Sequence changes in an antibody Fv against an HNH domain-containing protein

The target is an HNH domain-containing protein. The binder is an antibody Fv, with its heavy and light chains each numbered sequentially as shown.

Target sequence: MTDKELDHYNKQQYKKMLAKIKEDSGCVDCGISNHIILDFDHIRDKKYNVSRMIHDGFSWKAIKKEIEKCEVVCANCHRIRTHNRLAG

Starting binder sequence: VH: EVQLVESGGGLVQPGGSLRLSCAASGFTFRRYDMHWVRQAPGKGLEWVARIRPLRGDIRYADSVKGRFTISADTSKNTAYLQMNSLRAEDTAVYYCARIDVNIVRASAFGAYWGQGTLVTVSS VL: DIQMTQSPSSLSASVGDRVTITCRASQDIGDPLADKLAWYQQKPGKAPKLLIYWADKLASGVPSRFSGSGSGTDFTLTISSLQPEDFATYYCQQLYSTPYTFGQGTKVEIK

In silico complex, binder last:
Amino acid sequence: MTDKELDHYNKQQYKKMLAKIKEDSGCVDCGISNHIILDFDHIRDKKYNVSRMIHDGFSWKAIKKEIEKCEVVCANCHRIRTHNRLAG
Amino acid sequence: EVQLVESGGGLVQPGGSLRLSCAASGFTFRRYDMHWVRQAPGKGLEWVARIRPLRGDIRYADSVKGRFTISADTSKNTAYLQMNSLRAEDTAVYYCARIDVNIVRASAFGAYWGQGTLVTVSS
Amino acid sequence: DIQMTQSPSSLSASVGDRVTITCRASQDIGDPLADKLAWYQQKPGKAPKLLIYWADKLASGVPSRFSGSGSGTDFTLTISSLQPEDFATYYCQQLYSTPYTFGQGTKVEIK
Repeated sequence: MTDKELDHYNKQQYKKMLAKIKEDSGCVDCGISNHIILDFDHIRDKKYNVSRMIHDGFSWKAIKKEIEKCEVVCANCHRIRTHNRLAG
Repeated sequence: EVQLVESGGGLVQPGGSLRLSCAASGFTFRRYDMHWVRQAPGKGLEWVARIRPLRGDIRYADSVKGRFTISADTSKNTAYLQMNSLRAEDTAVYYCARIDVNIVRASAFGAYWGQGTLVTVSS
Repeated sequence: DIQMTQSPSSLSASVGDRVTITCRASQDIGDPLADKLAWYQQKPGKAPKLLIYWADKLASGVPSRFSGSGSGTDFTLTISSLQPEDFATYYCQQLYSTPYTFGQGTKVEIK
């Protein structure tokens, strides 16, 4: 396997791992579990955008550490949370 | 403090039915998975079922599929296990438990168990 | 389904001994956030009590003589200096996928 093929393989594995994390959690506000519509919502100390960390070449350890600051929410509940934060 | 209290166990004939209840307190019930785990006399622990109250995402062990129904009433902070078509091999102490499978939430992992309720299935 | 195999099925040890119990999963249960393995202690007539979660994290209020290690498919519970109150049966449980299976248990008896 070339270095380029190995990098691609690793990124695909990390994407599968994120999908599993999302599905295992489901949306903590409404319970929907389809990973396609699930986001990581930071509840403290945002350092990075989790969705970009794979493409930016972060290690799994770093991605995992950032995820620990998050809850999983669906796009609709995420938008509601954002609205409520601005209102309060 | 987290507390779970099972009730509804007893003696029942094969083919009969029984409903177990698990009254929960000390946490926001609708946000957590509730489980039933059983232990036959002198035997090990066997996972039976789990419910995620928000959407009713439900899973069963193969040994109870089609016969047992797990449910939750969030207004009463109570989980239930409806057991139908009971068999001798269903004889066990039944525990309800809150077992935090998902670690993405900000709160730390926990596993909390009730004291158990005995179900005996015999002629 | 993921099968969980504990070893030994039972053991007898003296107070002060180091005790090691192993748990083997039939497939990798580590990933993506943690090795999804819990250890429980159960005394006769009582509900199980959580000791270790995510393979190596000590649960609140559990004495530091208990520790967990391992990853992937092979996991170990260690009691560094066995105490009289540690007489019990110990179970591992995988929390990776349903059914969330337990090991068959390891009975620890004090000589």

All structures and binding effects described here are computed predictions, not experimental findings.

Round 1. The replacement is R31L in the heavy chain, which puts a leucine in place of Arg31 in CDR-H1. Bearing the R31L substitution, the binder is predicted to bind the target less strongly, so the starting design remains the current lead. In that lead, heavy Arg31 forms a salt bridge with the target's Glu71, although it also sits near the like-charged Arg81. The model finds no reliable placement for the leucine variant, so its contacts cannot be compared. A likely reason for the loss is that leucine has no charge with which to answer Glu71.

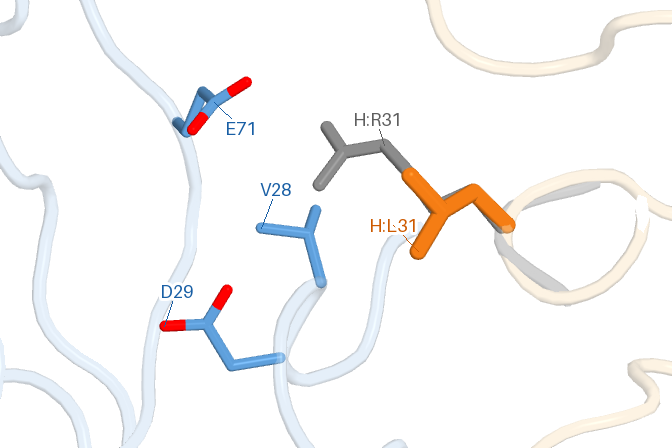
Close-up of heavy R31L laid onto the earlier design's pose, with the old side chain in gray, the new one in orange and the target's Val28, Asp29 and Glu71 in blue. Throughout, dashed lines are the polar contacts of just the one model drawn; the text goes by what most predictions agree on, which may be fewer bonds.

Round 2. The replacement is N102S in the heavy chain, in CDR-H3. Introducing N102S is predicted to leave binding to the target about the same, and the current lead stands. Heavy Asn102 hydrogen-bonds to the target's Ser25, on a helix, and packs against it. The shorter serine keeps the packing but loses the hydrogen bond. Elsewhere, heavy Arg31 gains packing on the target's Val28 and a salt bridge with Asp29, while heavy Arg55 no longer packs on Gly31. The gains at Arg31 may offset the lost hydrogen bond.

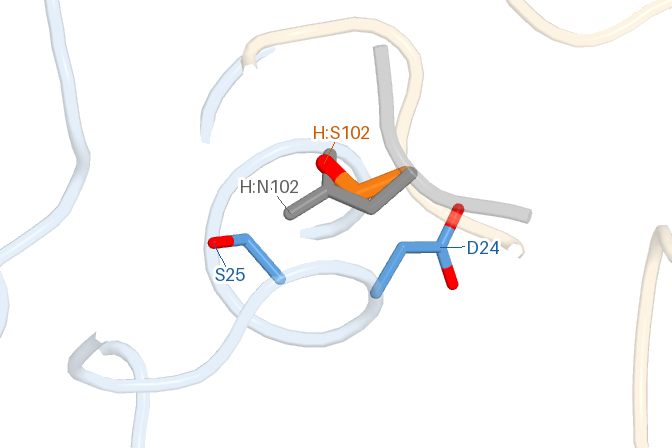
Close-up of heavy N102S with the target's Asp24 and Ser25.

Round 3. The replacement is L33F in the light chain, in CDR-L1. After L33F, the binder is predicted to hold on to the target about as tightly as the current lead does, and the lead is kept. Light Leu33 packs on the target's Ile21, Lys64 and Ile67, and its backbone hydrogen-bonds to Lys64. Phenylalanine keeps that backbone bond and the packing on Lys64 and Ile67, but trades Ile21 for Glu68. Around it, heavy Val104 shifts from Ile67 to Ile21, light Pro32 loses its packing on Trp60, and heavy Arg55 gains a hydrogen bond to the backbone of Asp24. Both side chains are hydrophobic, which probably explains why the exchange is tolerated.

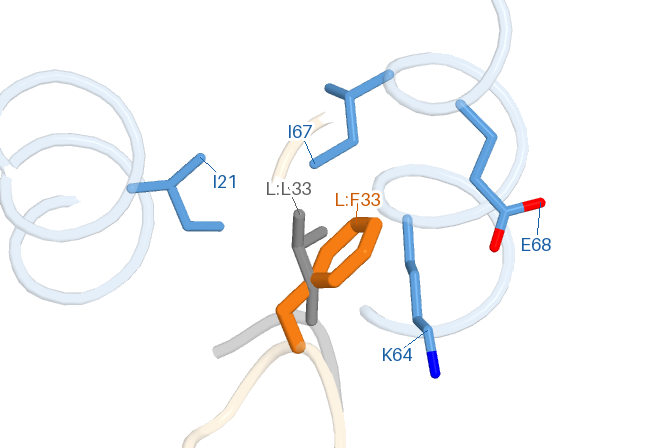
Close-up of light L33F with the target's Ile21, Lys64, Ile67 and Glu68.

Round 4. The replacement is G30I in the light chain, also in CDR-L1. The interaction made by the G30I variant is predicted to gain strength over the current lead, so G30I is carried forward and every later round builds on it. Light Gly30 makes no steady contact with the target, and neither does the isoleucine that replaces it. The contacts therefore do not explain the gain. Any benefit would have to be indirect, and the model does not show what it is.

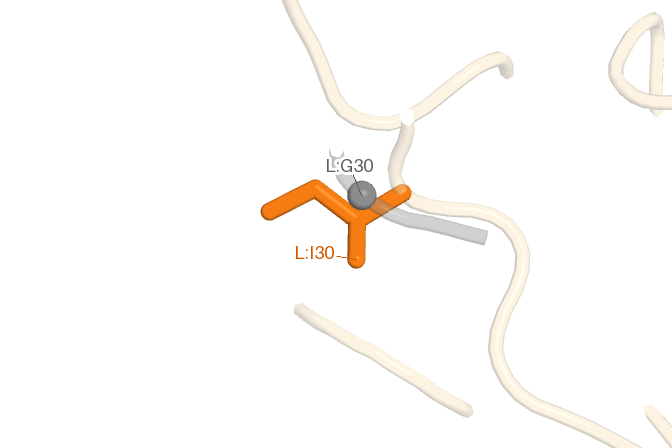
Close-up of light G30I, with no target residue close enough to be drawn.

Round 5. The replacement is R31K in the heavy chain, returning to the position of round 1. Bearing the R31K substitution, the binder is predicted to bind the target with essentially unchanged strength, and the lead stays as it is. In place of arginine's salt bridge with the target's Glu71, lysine forms one with Asp29, on a neighboring loop. Light Leu33 gains packing on Ile67, while heavy Arg52 loses its hydrogen bond to the backbone of Asp24. The result suggests that a positive charge is what matters here, since lysine retains it and leucine does not.

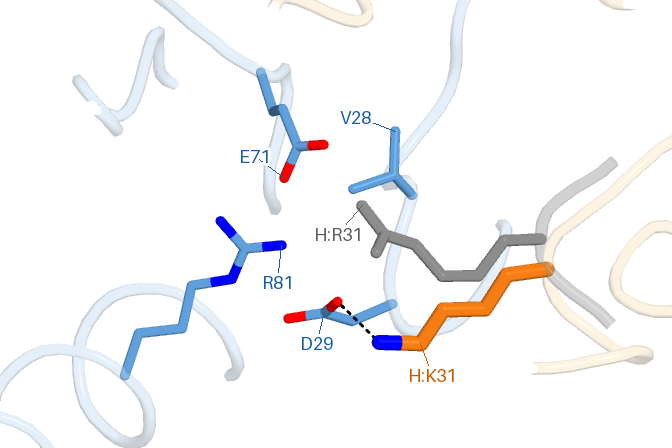
Close-up of heavy R31K with the target's Val28, Asp29, Glu71 and Arg81.

Round 6. The replacement is R52N in the heavy chain, in CDR-H2. Introducing R52N is predicted to leave binding to the target much as it was, and the lead is unchanged. The side chain of heavy Arg52 hydrogen-bonds to the backbone of the target's Asp24. The shorter asparagine makes no steady contact, though light Leu33 gains packing on Ile67. The Arg52 hydrogen bond therefore seems dispensable in the model, perhaps because neighboring contacts hold the region in place.

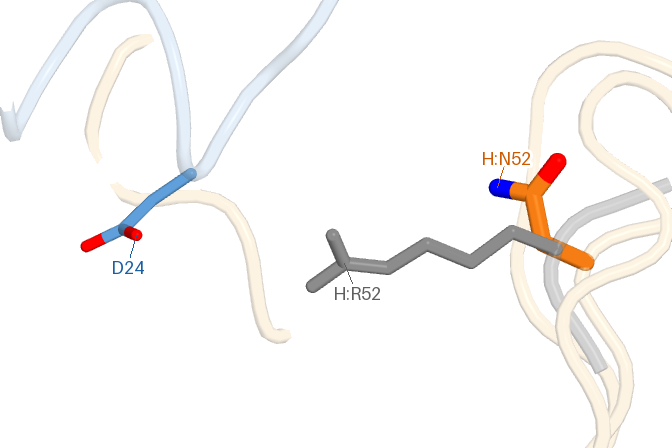
Close-up of heavy R52N with the target's Asp24.

Round 7. The replacement is R52E in the heavy chain, at the same position. After R52E, the binder is predicted to hold on to the target more loosely than the current lead does, and the change is dropped. The lead's hydrogen bond from Arg52 to the backbone of Asp24 has no visible successor, because the model gives no trustworthy placement for the glutamate variant. Glutamate would bring a negative charge close to the acidic Asp24, and repulsion is a plausible cause. Neutral asparagine, which carries no such penalty, is tolerated.

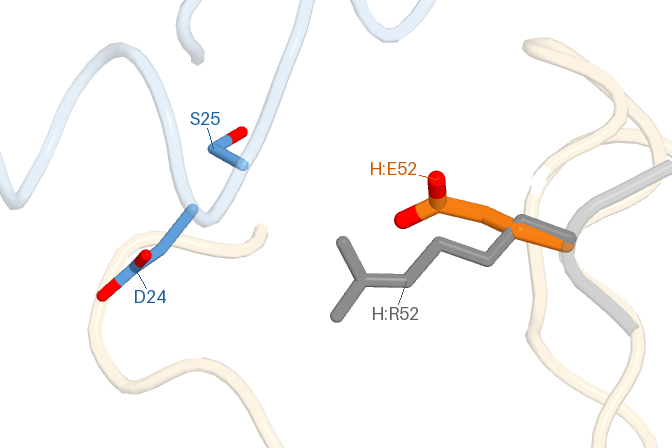
Close-up of heavy R52E laid onto the earlier design's pose, with the target's Asp24 and Ser25.

Round 8. The replacement is L54E in the heavy chain, in CDR-H2. The interaction made by the L54E variant is predicted to lose a great deal of strength against the current lead, which stays in place. Heavy Leu54 packs on the target's Asp29 and Cys30, in a loop. No dependable pose emerges for the glutamate variant, so what replaces that packing is unknown. The likely problem is a charged side chain where a hydrophobic one had been packing.

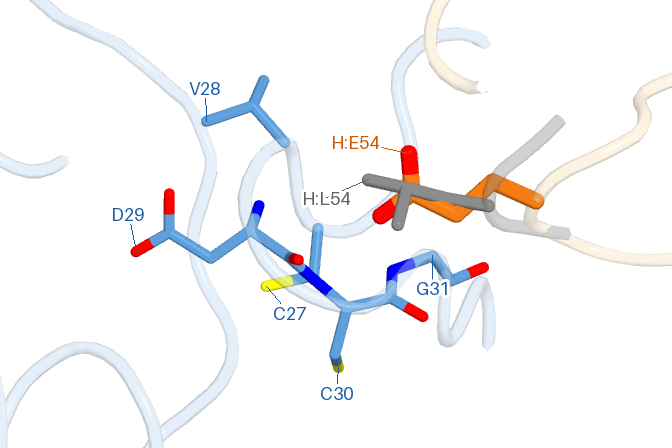
Close-up of heavy L54E with the target's Cys27, Val28, Asp29, Cys30 and Gly31.

Round 9. The replacement is R31N in the heavy chain, the third change tried at this position. Bearing the R31N substitution, the binder is predicted to bind the target less strongly, and Arg31 is retained. The arginine's salt bridge with the target's Glu71 is again the contact at stake, and the variant's own pose is too uncertain to read. Asparagine is polar but uncharged. Its loss, beside that of leucine and the tolerance of lysine, fits the inference that polarity alone is not enough and a positive charge is needed.

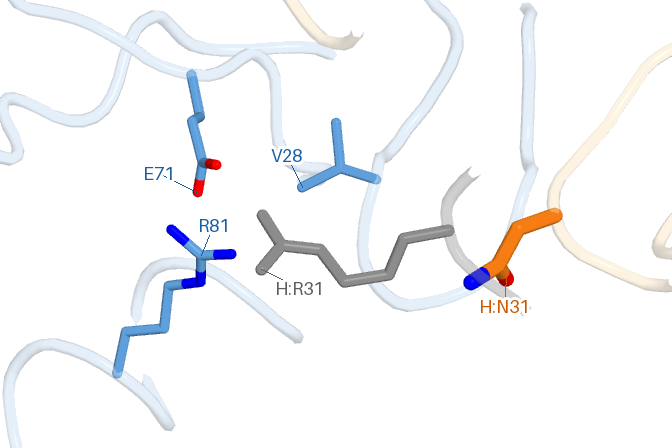
Close-up of heavy R31N with the target's Val28, Glu71 and Arg81.

Round 10. The replacement is L33F in the light chain, now tested in the lead that carries G30I. Introducing L33F is again predicted to leave binding to the target about the same, and Leu33 stays. In this lead, Leu33 packs on the target's Ile21 and Lys64. Phenylalanine packs on Ile21 and Ile67 and preserves the backbone hydrogen bond to Lys64, while heavy Ala106 gains packing on Lys69. As before, one hydrophobic side chain appears able to stand in for the other.

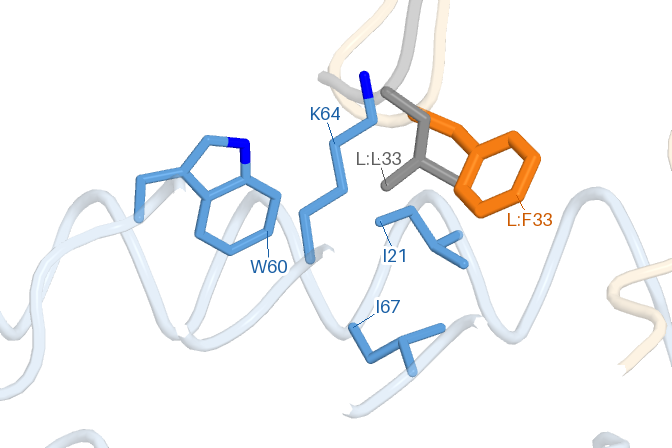
Close-up of light L33F with the target's Ile21, Trp60, Lys64 and Ile67.

Round 11. The replacement is R30N in the heavy chain, in CDR-H1. After R30N, the binder is predicted to hold on to the target about as tightly as the current lead does, and the lead is not altered. The side chain of heavy Arg30 hydrogen-bonds to the backbone of the target's Asp29, and the shorter asparagine makes no steady contact. Meanwhile, heavy Arg55 gains packing on Ile32, and light Asp31 gains a salt bridge with Lys20. These new contacts may compensate for the missing hydrogen bond.

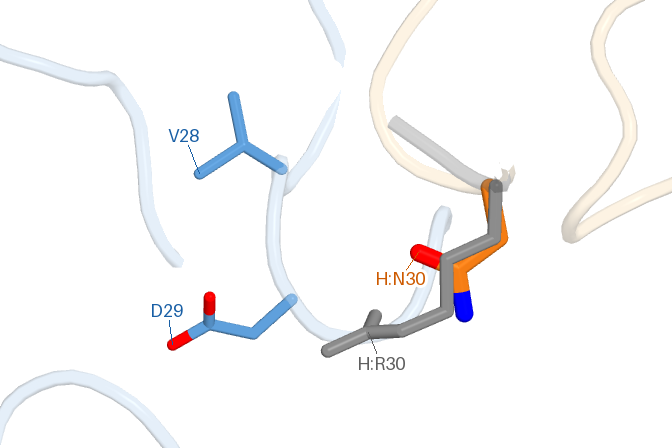
Close-up of heavy R30N with the target's Val28 and Asp29.

Round 12. The replacement is R55E in the heavy chain, in CDR-H2. The interaction made by the R55E variant is predicted to be far weaker than that of the current lead, and Arg55 is kept. Its side chain hydrogen-bonds to the backbone of the target's Glu23 and Asp24 and packs on Gly31. The glutamate variant has no reliable pose. Since Glu23 and Asp24 are both acidic, a reversal from positive to negative charge probably turns a favorable setting into a repulsive one.

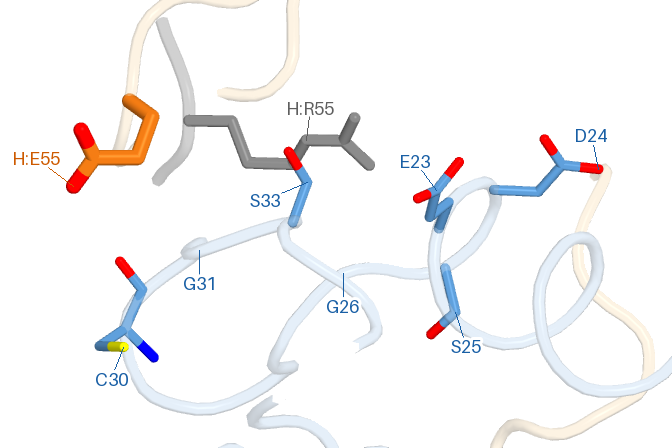
Close-up of heavy R55E laid onto the earlier design's pose, with the target's Glu23, Asp24, Ser25, Gly26, Cys30, Gly31 and Ser33.

Round 13. The replacement is V104D in the heavy chain, in CDR-H3. Bearing the V104D substitution, the binder is predicted to bind the target less strongly, so Val104 remains. The valine packs on the target's Phe40, Ile67 and Val72, a hydrophobic patch drawn from two strands and a helix. The model does not place the aspartate variant with confidence. A charged side chain is poorly suited to such nonpolar surroundings, which likely accounts for the loss.

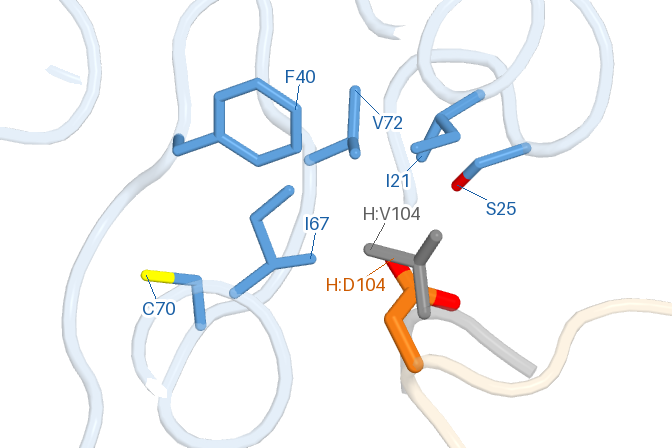
Close-up of heavy V104D with the target's Ile21, Ser25, Phe40, Ile67, Cys70 and Val72.

Round 14. The replacement is L54R in the heavy chain, at the position tested in round 8. Introducing L54R is predicted to lower binding to the target, and Leu54 is retained. The contact at risk is once more the leucine's packing on Asp29 and Cys30, and the variant again lacks a clear pose. Arginine's positive charge might have been expected to suit Asp29, yet the prediction still falls. With glutamate also disfavored, the simplest inference is that this spot needs a hydrophobic side chain rather than a charge of either sign.

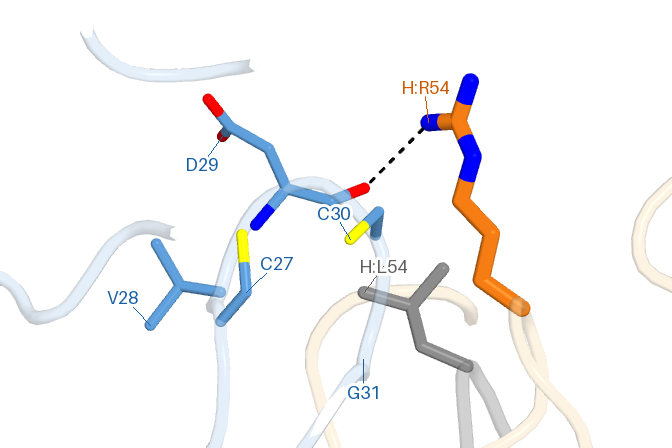
Close-up of heavy L54R with the target's Cys27, Val28, Asp29, Cys30 and Gly31.

Round 15. The replacement is R105D in the heavy chain, in CDR-H3. After R105D, the binder is predicted to hold on to the target far more tightly than the current lead does, and the change is carried forward alongside light G30I. Heavy Arg105 packs on the target's Val28. Aspartate instead packs on Ile43 and forms a salt bridge with Arg44, and this pairing of opposite charges is a probable source of the gain. Other contacts shift too: heavy Arg31 now packs on Val28, heavy Asn102 exchanges its contacts with Ser25 for packing on Asp24 and a hydrogen bond to that residue's backbone, and light Pro32 loses its packing on Trp60.

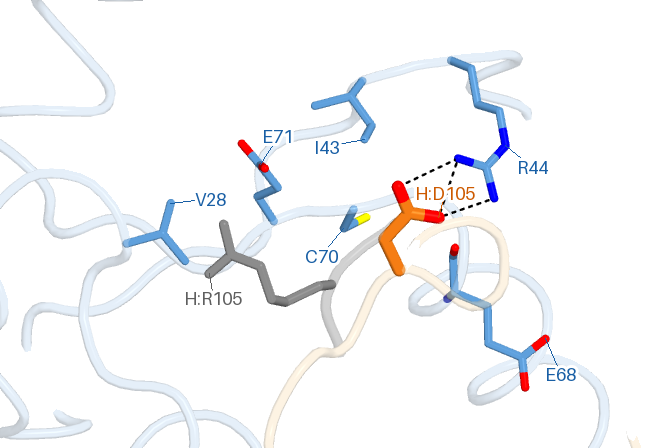
Close-up of heavy R105D with the target's Val28, Ile43, Arg44, Glu68, Cys70 and Glu71.

Round 16. The replacement is P32Y in the light chain, in CDR-L1. The interaction made by the P32Y variant is predicted to lose strength against the current lead, and Pro32 stays. Proline packs on the target's Met17, Lys20 and Ile21, and its backbone hydrogen-bonds to Trp60. Tyrosine keeps all of this and adds packing on Trp60. The losses lie elsewhere: heavy Asn102 gives up its hydrogen bond to the backbone of Asp24, and light Asp31 gives up its salt bridge with Lys20, along with an unfavorable approach to Asp24. The bulkier side chain may disturb these neighbors.

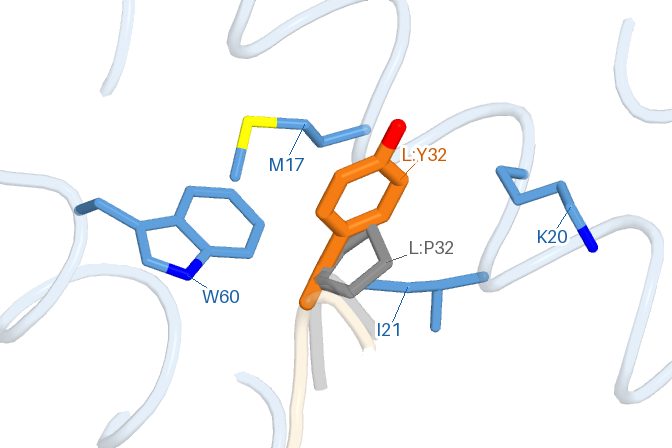
Close-up of light P32Y with the target's Met17, Lys20, Ile21 and Trp60.

The overall best design carries light G30I and heavy R105D. It is predicted to bind far more strongly than the starting design, with a modelled interface of moderate confidence.

Final binder sequence: VH: EVQLVESGGGLVQPGGSLRLSCAASGFTFRRYDMHWVRQAPGKGLEWVARIRPLRGDIRYADSVKGRFTISADTSKNTAYLQMNSLRAEDTAVYYCARIDVNIVDASAFGAYWGQGTLVTVSS VL: DIQMTQSPSSLSASVGDRVTITCRASQDIIDPLADKLAWYQQKPGKAPKLLIYWADKLASGVPSRFSGSGSGTDFTLTISSLQPEDFATYYCQQLYSTPYTFGQGTKVEIK

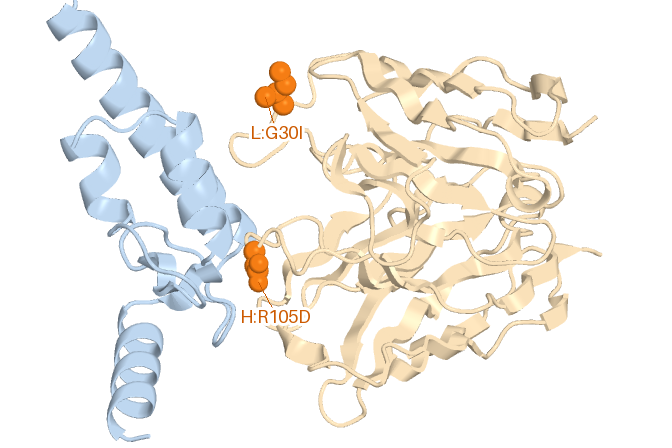
The whole final complex, with the target in pale blue, the binder in pale orange and the side chains that differ from the start as orange spheres.

Taken together, the predictions favor a binder that matches this target's charges and fills its hydrophobic patches. Heavy position 31 calls for a positive side chain facing Glu71 and Asp29: arginine and lysine serve equally well, while leucine and asparagine do not. Heavy position 105 favors aspartate, which can pair with Arg44. Heavy Arg55 is best kept positive beside Glu23 and Asp24, and glutamate is to be avoided both there and at heavy position 52, where asparagine is acceptable. Heavy position 54 needs a hydrophobic side chain against the loop around Cys30, and heavy position 104 needs one against Ile67 and its neighbors; the charged side chains tried at these two positions all weaken predicted binding. Light position 33 accepts leucine or phenylalanine, light position 32 favors compact proline over tyrosine, and heavy Arg30 and Asn102 tolerate the smaller polar side chains tried. Isoleucine at light position 30 is favored too, though for reasons the contacts leave open.